# Antibody mutations at a strand-and-loop surface of THEM4

The binder covers a patch of β-strands and adjoining loops on a bacterial protein annotated as acyl-coenzyme A thioesterase THEM4. This surface mixes basic, acidic and hydrophobic side chains.

Target sequence: MNKKFHKNCFVCGKHSKNGLKLNFILHNNNTLSGEFKISKDYQGYDGILHGGIITAILDSSMIHLFYMKDGIELKTAKLNMRFIKPVPVEEPITIKAVACSDIRHFYKAKSRIICCDTIFAEAEGYFRK

Starting antibody Fv: VH: EVQLQESGTELVKPGASVKISCKASGYDFTRDFIHWVKQRPEQGLEWIGYIHNEFGDLKYNEKFKVKATLTADQSSSTAYMQLNSLTSEDSAVYFCKRRLVEDDGIQYWGQGTTLTVSS VL: DIELTQSPSSLSASLGGKVTITCKASQDVGKRLGWYQHKPGKGPRLLIHYGLELAPGIPSRFRGSGSGRDYSFSISNLEGGDIATYYCLQRYRSFTFGGGTKLEIK

This is the structural model for those sequences.
Amino acid sequence: MNKKFHKNCFVCGKHSKNGLKLNFILHNNNTLSGEFKISKDYQGYDGILHGGIITAILDSSMIHLFYMKDGIELKTAKLNMRFIKPVPVEEPITIKAVACSDIRHFYKAKSRIICCDTIFAEAEGYFRK
Amino acid sequence: EVQLQESGTELVKPGASVKISCKASGYDFTRDFIHWVKQRPEQGLEWIGYIHNEFGDLKYNEKFKVKATLTADQSSSTAYMQLNSLTSEDSAVYFCKRRLVEDDGIQYWGQGTTLTVSS
Amino acid sequence: DIELTQSPSSLSASLGGKVTITCKASQDVGKRLGWYQHKPGKGPRLLIHYGLELAPGIPSRFRGSGSGRDYSFSISNLEGGDIATYYCLQRYRSFTFGGGTKLEIK
């Protein structure tokens, strides 16, 4: 695989000095996940993960999904975000992403932040080459 | 009106398998975590596992990892639990449960499936 | 696995009285602990959900409290309809029920 894929990325890059360094796993059923504990250094209100960081994480999860599943490097065209519950910092969370049916010139995916059976946030993304 | 309809009472022999169904009506099944719970009078309630079909997410109580297999059919809005290698210890009432994505306090339970394992 | 130790296993109390049930977790569960009422022939009923809040339609005489590993559940102004078995459930990273508490009212 391309060893330089997103190596300096704020979300997943190993070489991003102040980045999150998140690592995602693609499963045999072509779903993507990662389990993380995000530092309070990324909070908005006390104890609550910043909404912009949530957006970056979910966007990155969908980009990685298509890269790992299909070998395709995509750019984000549109993101629809829904913030359902405050995401705690310093506590375990899980990110999940799945592909949807394509729409004409876009690749489409969904992503969620969950803990156990609680859904904290979700995104619907549209991506193009 | 949202309802979870489970399969009816099952009488089965030891060593057999059974597949219990949980059919959802009146809502979008794909967004839900569907949980399964075992109830016996002297042992109380035990969580078996959940399935979150849209994202391919399965989680099992370690105690039930070999005993139970959870599946779902999105087109029929039905979740399934298969129980294998049945013994008298599997005789119980089995509930399916969902809760609303937007409000954790709103839950829907099936009516329960009574499984009796006897020769 | 997270274990829950629920105490007592049974209780007897008077109409109009108050009872308290405790649930101790083997590790910190971050208030991701709820309480269920279970009556024979019916499915469990959620009373206290995630964050120790009342479930919709549950009267305020039911209360949950606690943090970390130590949680309490109380019922005030006991009614005949409160005869049931009560369970705590943790939802931190997995799901575990407490052993249950049978409540009788005399």
């Amino acid at each position: 695989m391309n060893k330089k894929f997103h190596k300096n990325c704020f979300v997943c890059g190993k070489h991003s000095k102040n980045g999150l360094k998140l690592n995602f796993i693609l499963h045999n059923n072509n779903t993507l996940s990662g389990e993380f504990k995000i530092s309070k250094d990324y909070q908005g209100y006390d104890g609550i993960l910043h909404g912009g960081i949530i957006t970056a994480i979910l966007d990155s999860s969908m980009i990685h999904l298509f890269y790992m599943k299909d070998g395709i490097e995509l750019k984000t065209a549109k993101l629809n975000m829904r913030f359902i519950k405050p995401v705690p910092v310093e506590e375990p969370i899980t990110i999940k992403a799945v592909a949807c049916s394509d729409i004409r010139h876009f690749y489409k995916a969904k992503s969620r932040i969950i803990c156990c059976d609680t859904i904290f946030a979700e995104a619907e993304g549209y991506f193009r080459k | 009106e949202v309802q979870l309809q489970e399969s009816g009472t099952e009488l089965v022999k030891p060593g057999a398998s059974v597949k219990i169904s949980c059919k959802a009506s009146g809502y979008d099944f794909t967004r839900d975590f569907i949980h399964w719970v075992k109830q016996r009078p002297e042992q109380g309630l035990e969580w078996i596992g959940y399935i979150h079909n849209e994202f391919g997410d399965l989680k099992y109580n370690e105690k039930f990892k070999v005993k139970a297999t959870l599946t779902a059919d999105q087109s029929s809005s039905t979740a399934y639990m298969q129980l294998n290698s049945l013994t008298s210890e599997d005789s119980a009432v089995y509930f399916c449960k969902r809760r609303l994505v937007e409000d954790d306090g709103i839950q829907y339970w099936g009516q329960g499936t009574t499984l009796t394992v006897s020769s | 696995d997270i274990e829950l130790t629920q105490s007592p296993s049974s209780l007897s109390a008077s109409l109009g009285g108050k009872v308290t049930i405790t649930c101790k977790a083997s590790q910190d569960v971050g208030k991701r602990l709820g309480w269920y009422q279970h009556k024979p022939g019916k499915g469990p009923r959620l009373l206290i959900h995630y964050g120790l809040e009342l479930a919709p339609g549950i009267p305020s005489r039911f209360r949950g409290s606690g943090s970390g590993r130590d949680y309490s559940f109380s019922i005030s102004n006991l009614e005949g309809g409160d005869i049931a078995t009560y369970y705590c459930l943790q939802r931190y990273r997995s799901f575990t029920f407490g052993g249950g508490t049978k409540l009788e009212i005399k």

All structures are computed models, and every binding outcome is a prediction drawn from them rather than a measurement. Numbering runs sequentially along each chain. Antibody residues are labeled VH or VL, and unlabeled residues belong to the target. Each round mutates the template, the best design so far, and is compared with it.

## The acidic loops and neighboring strands

Round 1 combines VH Tyr50Val with VL Arg32Ser. The tyrosine only grazes Cys116, while the arginine forms a salt bridge with Glu91. The pair is predicted to diminish binding and is dropped. Neither smaller residue keeps a steady contact, and the lost charge pair is a plausible cause.

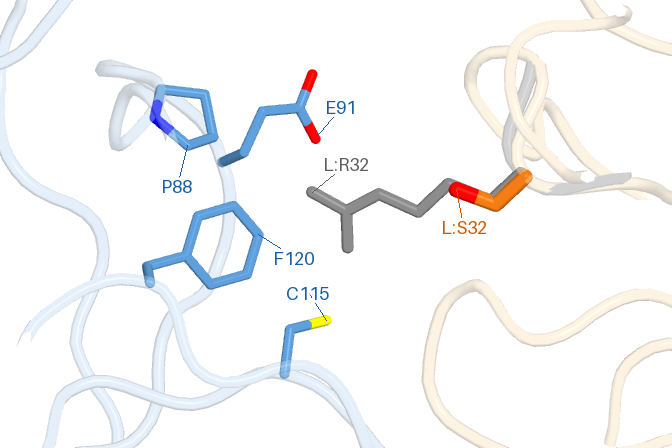
VL Arg32Ser is shown near Glu91 and Cys115, with the old side chain gray, the new one orange and target residues blue. The close-ups each come from a single predicted structure, whose polar contacts are dashed; a bond that most other predictions lack is treated as absent in the text.

Round 2 introduces VH Phe55Tyr/Arg99Thr. The phenylalanine lies across Lys96–Val98 and Lys110–Arg112, and the arginine engages both the carboxylate and backbone of Asp117. These mutations are predicted to boost binding and enter the template. The tyrosine rests on Lys110 and Arg112 and hydrogen-bonds to Glu122, while the threonine hydrogen-bonds to Asp117. The added hydroxyl may help, as may reduced crowding around Asp117.

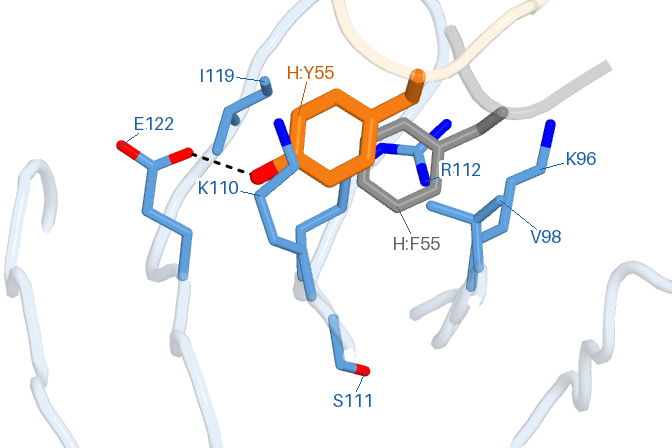
VH Phe55Tyr is shown with Lys110, Arg112 and Glu122.

Round 3 pairs VH His35Arg with VL Phe95Val. The histidine hydrogen-bonds to Asp117, and the phenylalanine sits against Cys116 and Asp117. Binding is predicted to diminish sharply, so the template stands. No reliable binding orientation emerges, leaving the new contacts unknown. A long arginine may fit poorly here despite its complementary charge, and valine may leave a gap.

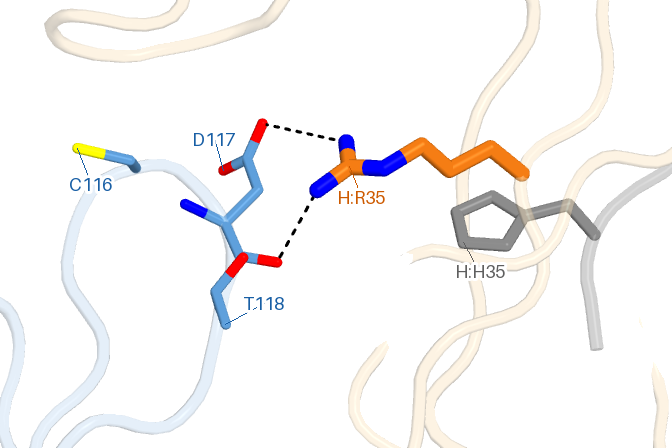
VH His35Arg appears beside Cys116, Asp117 and Thr118.

Round 4 tests VH Tyr50Phe with VL Arg91Trp. The tyrosine brushes Lys96 and Cys116, while the arginine forms a salt bridge with Asp117 and a hydrogen bond with Thr118. The prediction is greatly diminished binding, and neither mutation is kept. The antibody shifts, placing the tryptophan on Leu26, His27 and Asn28 and the phenylalanine on Asn30. The bulky indole may be hard to accommodate in the original orientation.

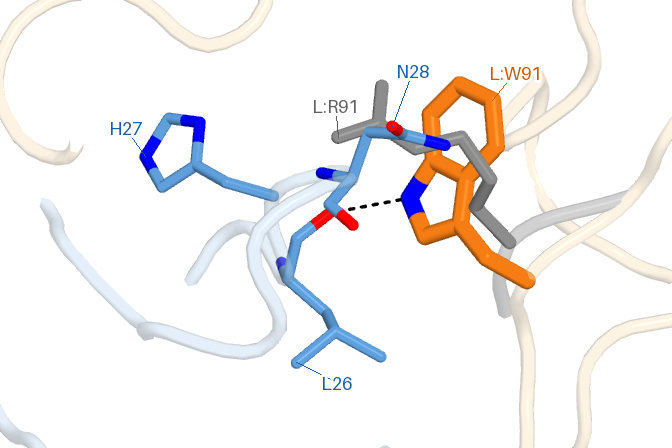
VL Arg91Trp is shown near Leu26, His27 and Asn28, with the old binder overlaid on the new pose.

## The strands around Arg112 and Ile119

Round 5 makes VH His52Glu/Val101Pro. Both original residues meet Ile119, the histidine only marginally. The combination is predicted to boost binding and becomes the template. The glutamate forms a salt bridge with Arg112, and the proline stays against Ile119 while gaining a backbone-to-backbone hydrogen bond with it. Charge complementarity and a stiffer loop that presents the proline carbonyl could both contribute.

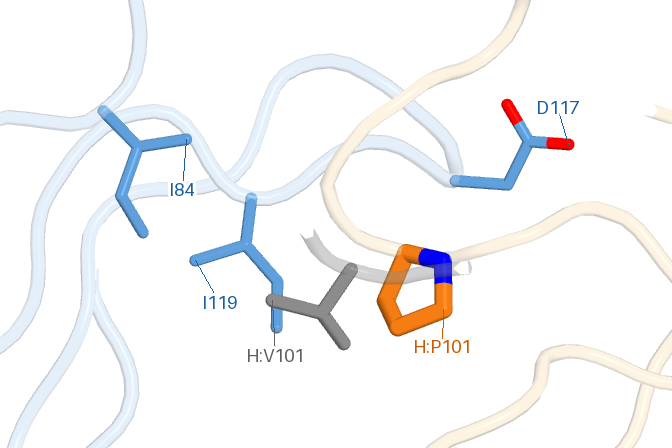
VH Val101Pro is shown with Ile84, Asp117 and Ile119.

Round 6 introduces VH Phe33Lys/Tyr55Leu. The phenylalanine contacts Ile114 and Asp117. In this template, the tyrosine spans Lys96–Val98 and Lys110–Arg112 and hydrogen-bonds to the Ser111 backbone. The mutations are predicted to diminish binding severely and are discarded. The model cannot place the antibody with confidence, possibly because both flat rings are gone and a lysine now sits near hydrophobic Ile114.

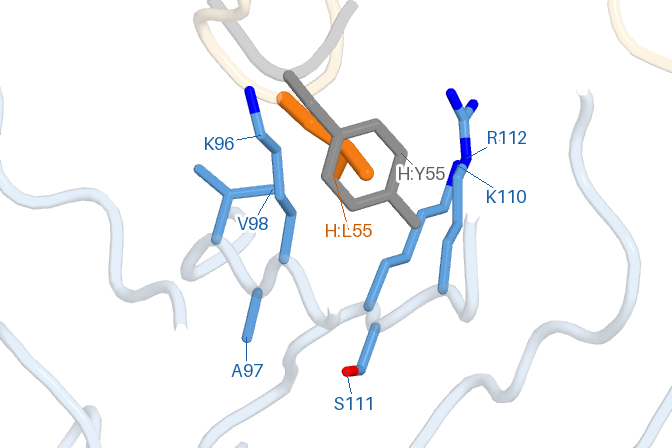
VH Tyr55Leu appears with Lys96–Val98 and Lys110–Arg112.

Round 7 tests VH Arg31Lys/Pro101Ile. The arginine pairs with Glu122 but lies near like-charged Arg82, and the proline holds the backbone hydrogen bond to Ile119. Predicted binding diminishes, leaving the template unchanged. The lysine finds no stable partner, and the isoleucine touches Ile119 without that bond. Preserving charge and hydrophobicity apparently does not preserve the geometry these contacts need.

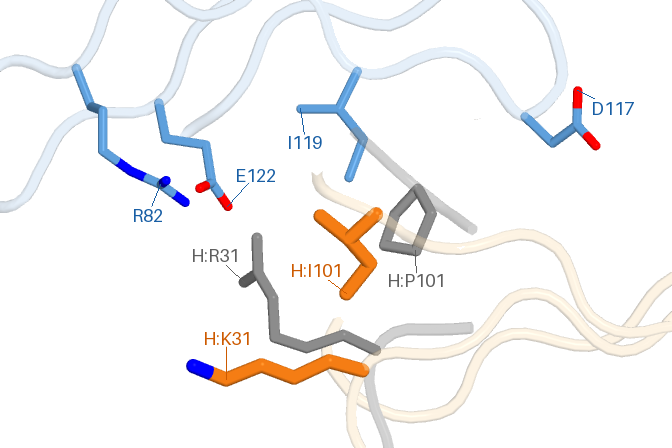
VH Arg31Lys/Pro101Ile is shown with Arg82, Ile119 and Glu122.

Round 8 makes VH Arg31Trp/Tyr55Glu, replacing the partner of Glu122 and the ring that spans the strands. This pair is predicted to diminish binding strongly and is set aside. The modeled complex is too uncertain to assign contacts. Glutamate complements the nearby lysines in charge but probably cannot replace broad aromatic packing, and tryptophan cannot form a salt bridge.

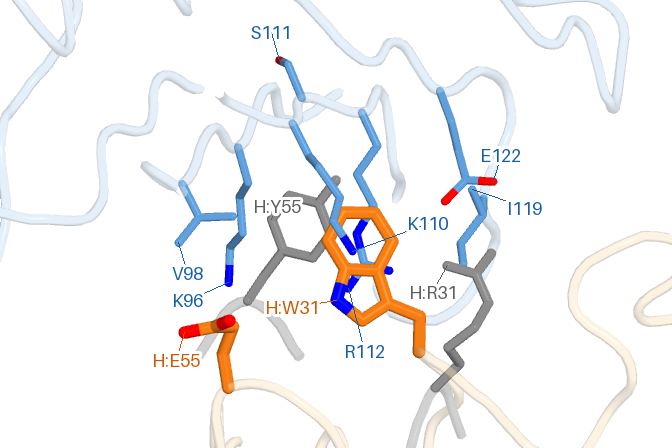
VH Arg31Trp/Tyr55Glu appears with Lys96, Lys110, Arg112 and Glu122.

## The Cys116–Thr118 turn and its flanks

Round 9 combines VH Phe33Leu with VL Arg91Gln. The phenylalanine rests against Ile114 and Asp117, and the arginine bonds to Asp117 and Thr118. Binding is predicted to diminish greatly, and the template is retained. The leucine reaches only Asp117, while the glutamine merely skims Cys116 and Asp117. Thinner packing together with the missing salt bridge probably loosens the hold on this turn.

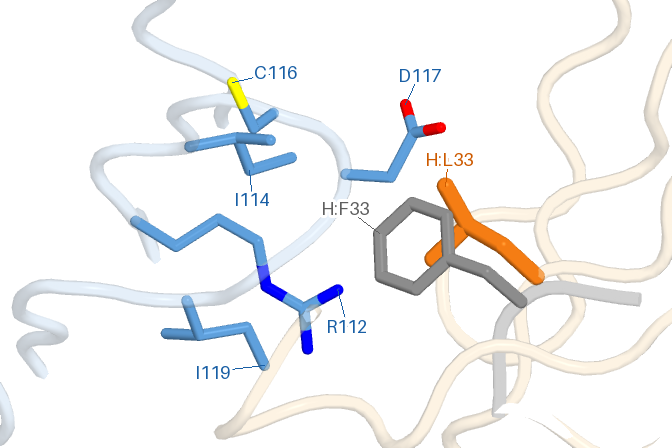
VH Phe33Leu is shown with Ile114, Asp117 and Ile119.

Round 10 pairs VH Tyr55Trp with VL Arg91Val, changing the ring over the strands and the arginine that meets Asp117 and Thr118. Predicted binding is essentially unchanged, so the template stays. Tryptophan covers the same residues without the Ser111 hydrogen bond, and valine contacts Cys116. Another aromatic thus seems acceptable, and the salt bridge dispensable in this pairing, although a gain at one site could mask a loss at the other.

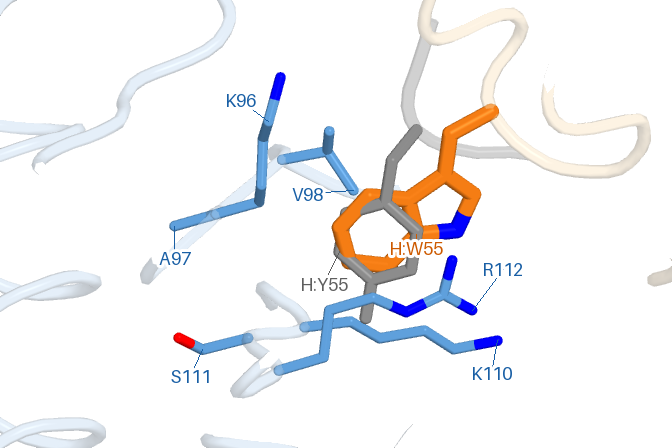
VH Tyr55Trp appears with Lys96–Val98 and Lys110–Arg112.

Round 11 introduces VH Asn53Leu/Asp104Pro. The asparagine has no persistent target contact, and the aspartate lies against Thr118. Together the mutations are predicted to boost binding, and both are carried forward. The leucine likewise makes no lasting contact, while the proline touches Lys85 and Thr118. Wider packing and a more rigid loop may explain the gain, though an indirect effect of the leucine remains possible.

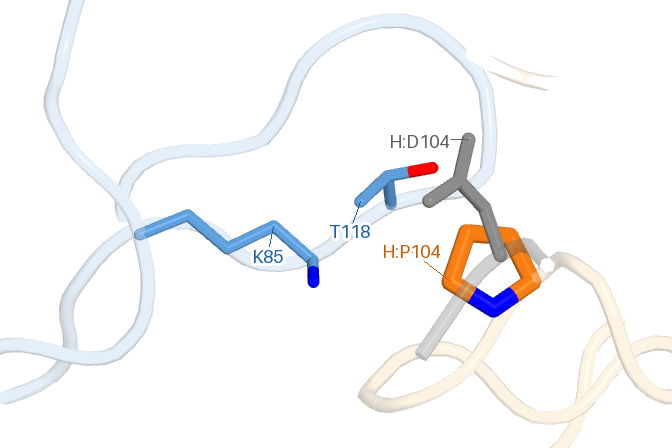
VH Asp104Pro is shown with Lys85 and Thr118.

Round 12 tests VL Arg91Leu/Tyr92Gly. The arginine engages Asp117 and Thr118, and the tyrosine leans on Pro92. The changes are predicted to diminish binding and are not adopted. Both replacements only graze Cys116, which suggests that nothing compensates for the lost polar bonds and ring packing.

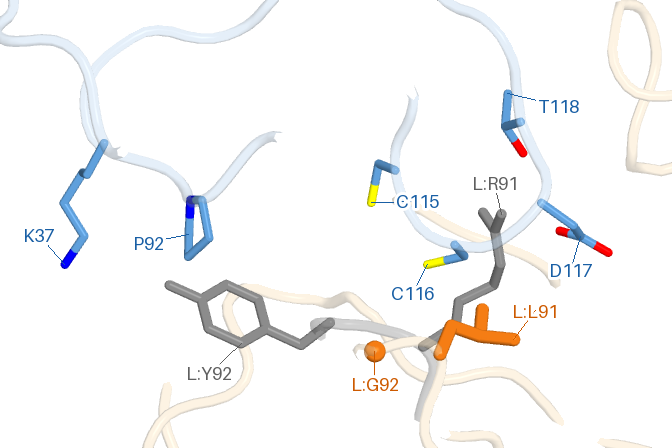
VL Arg91Leu/Tyr92Gly appears with Pro92, Cys116, Asp117 and Thr118.

Round 13 combines VH Glu102Thr with VL Arg91Tyr. The glutamate pairs with Arg82 and touches Ile84, though it lies near like-charged Glu122, and the arginine bonds to Asp117 and Thr118. Diminished binding is predicted, so the template holds. Threonine scarcely reaches Ile84, and tyrosine settles against Cys116. Giving up the salt bridges likely outweighs any relief of repulsion.

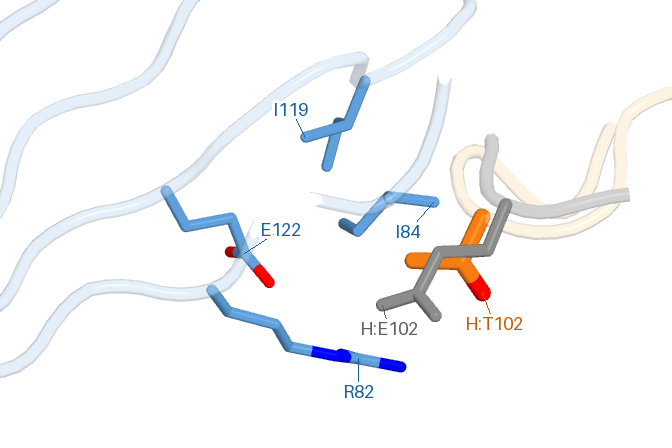
VH Glu102Thr is shown with Arg82, Ile84 and Glu122.

Round 14 pairs VH Arg31Val with VL Tyr92Ser, at positions that contact Glu122 and Pro92, respectively. The pair is predicted to diminish binding sharply and is dropped. Valine has no steady contact, and serine only brushes Cys116. Losing a salt bridge and ring packing on different sides of the interface may be responsible, though the contacts do not fully explain the size of the effect.

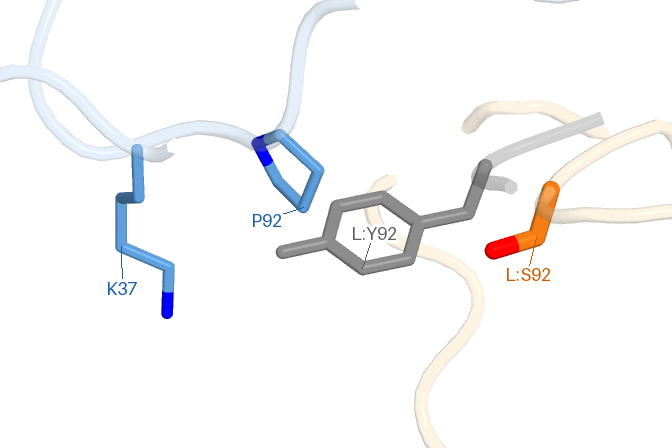
VL Tyr92Ser appears with Lys37 and Pro92.

## The whole interface

The best design is the round 11 template, which carries VH His52Glu/Asn53Leu/Phe55Tyr/Arg99Thr/Val101Pro/Asp104Pro and an unchanged VL. These mutations are predicted to boost binding greatly over the starting antibody, and the interface is modeled with confidence.

Final design: VH: EVQLQESGTELVKPGASVKISCKASGYDFTRDFIHWVKQRPEQGLEWIGYIELEYGDLKYNEKFKVKATLTADQSSSTAYMQLNSLTSEDSAVYFCKRTLPEDPGIQYWGQGTTLTVSS VL: DIELTQSPSSLSASLGGKVTITCKASQDVGKRLGWYQHKPGKGPRLLIHYGLELAPGIPSRFRGSGSGRDYSFSISNLEGGDIATYYCLQRYRSFTFGGGTKLEIK

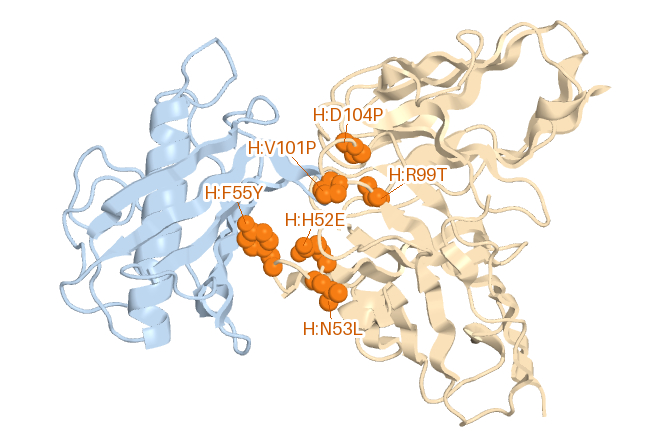
The final complex is shown with the target pale blue, the binder pale orange and side chains that differ from the start as orange spheres.

Because mutations come in pairs, preferences at single positions are inferences. On the strands, the predictions favor an aromatic ring at VH position 55, flanked by acidic VH Glu52, VH Glu54 and VH Asp57 facing Lys96, Lys110 and Arg112. They also favor prolines at VH positions 101 and 104, against Ile119 and Thr118.

Around Asp117, the favored arrangement combines the rings of VH Phe33 and VL Phe95 with compact hydrogen-bonding partners, VH His35 and VH Thr99. Arginine is the best-supported choice at VL position 91, although valine is tolerated alongside VH Trp55. At the edges, the predictions favor keeping VH Arg31, VH Glu102 and VL Arg32 opposite Glu122, Arg82 and Glu91, respectively, and VL Tyr92 on Pro92.

The predictions argue against replacing the well-packed rings with nonaromatic residues, crowding the Asp117 turn with bulkier side chains, and removing the charged partners of Glu122, Arg82 and Glu91.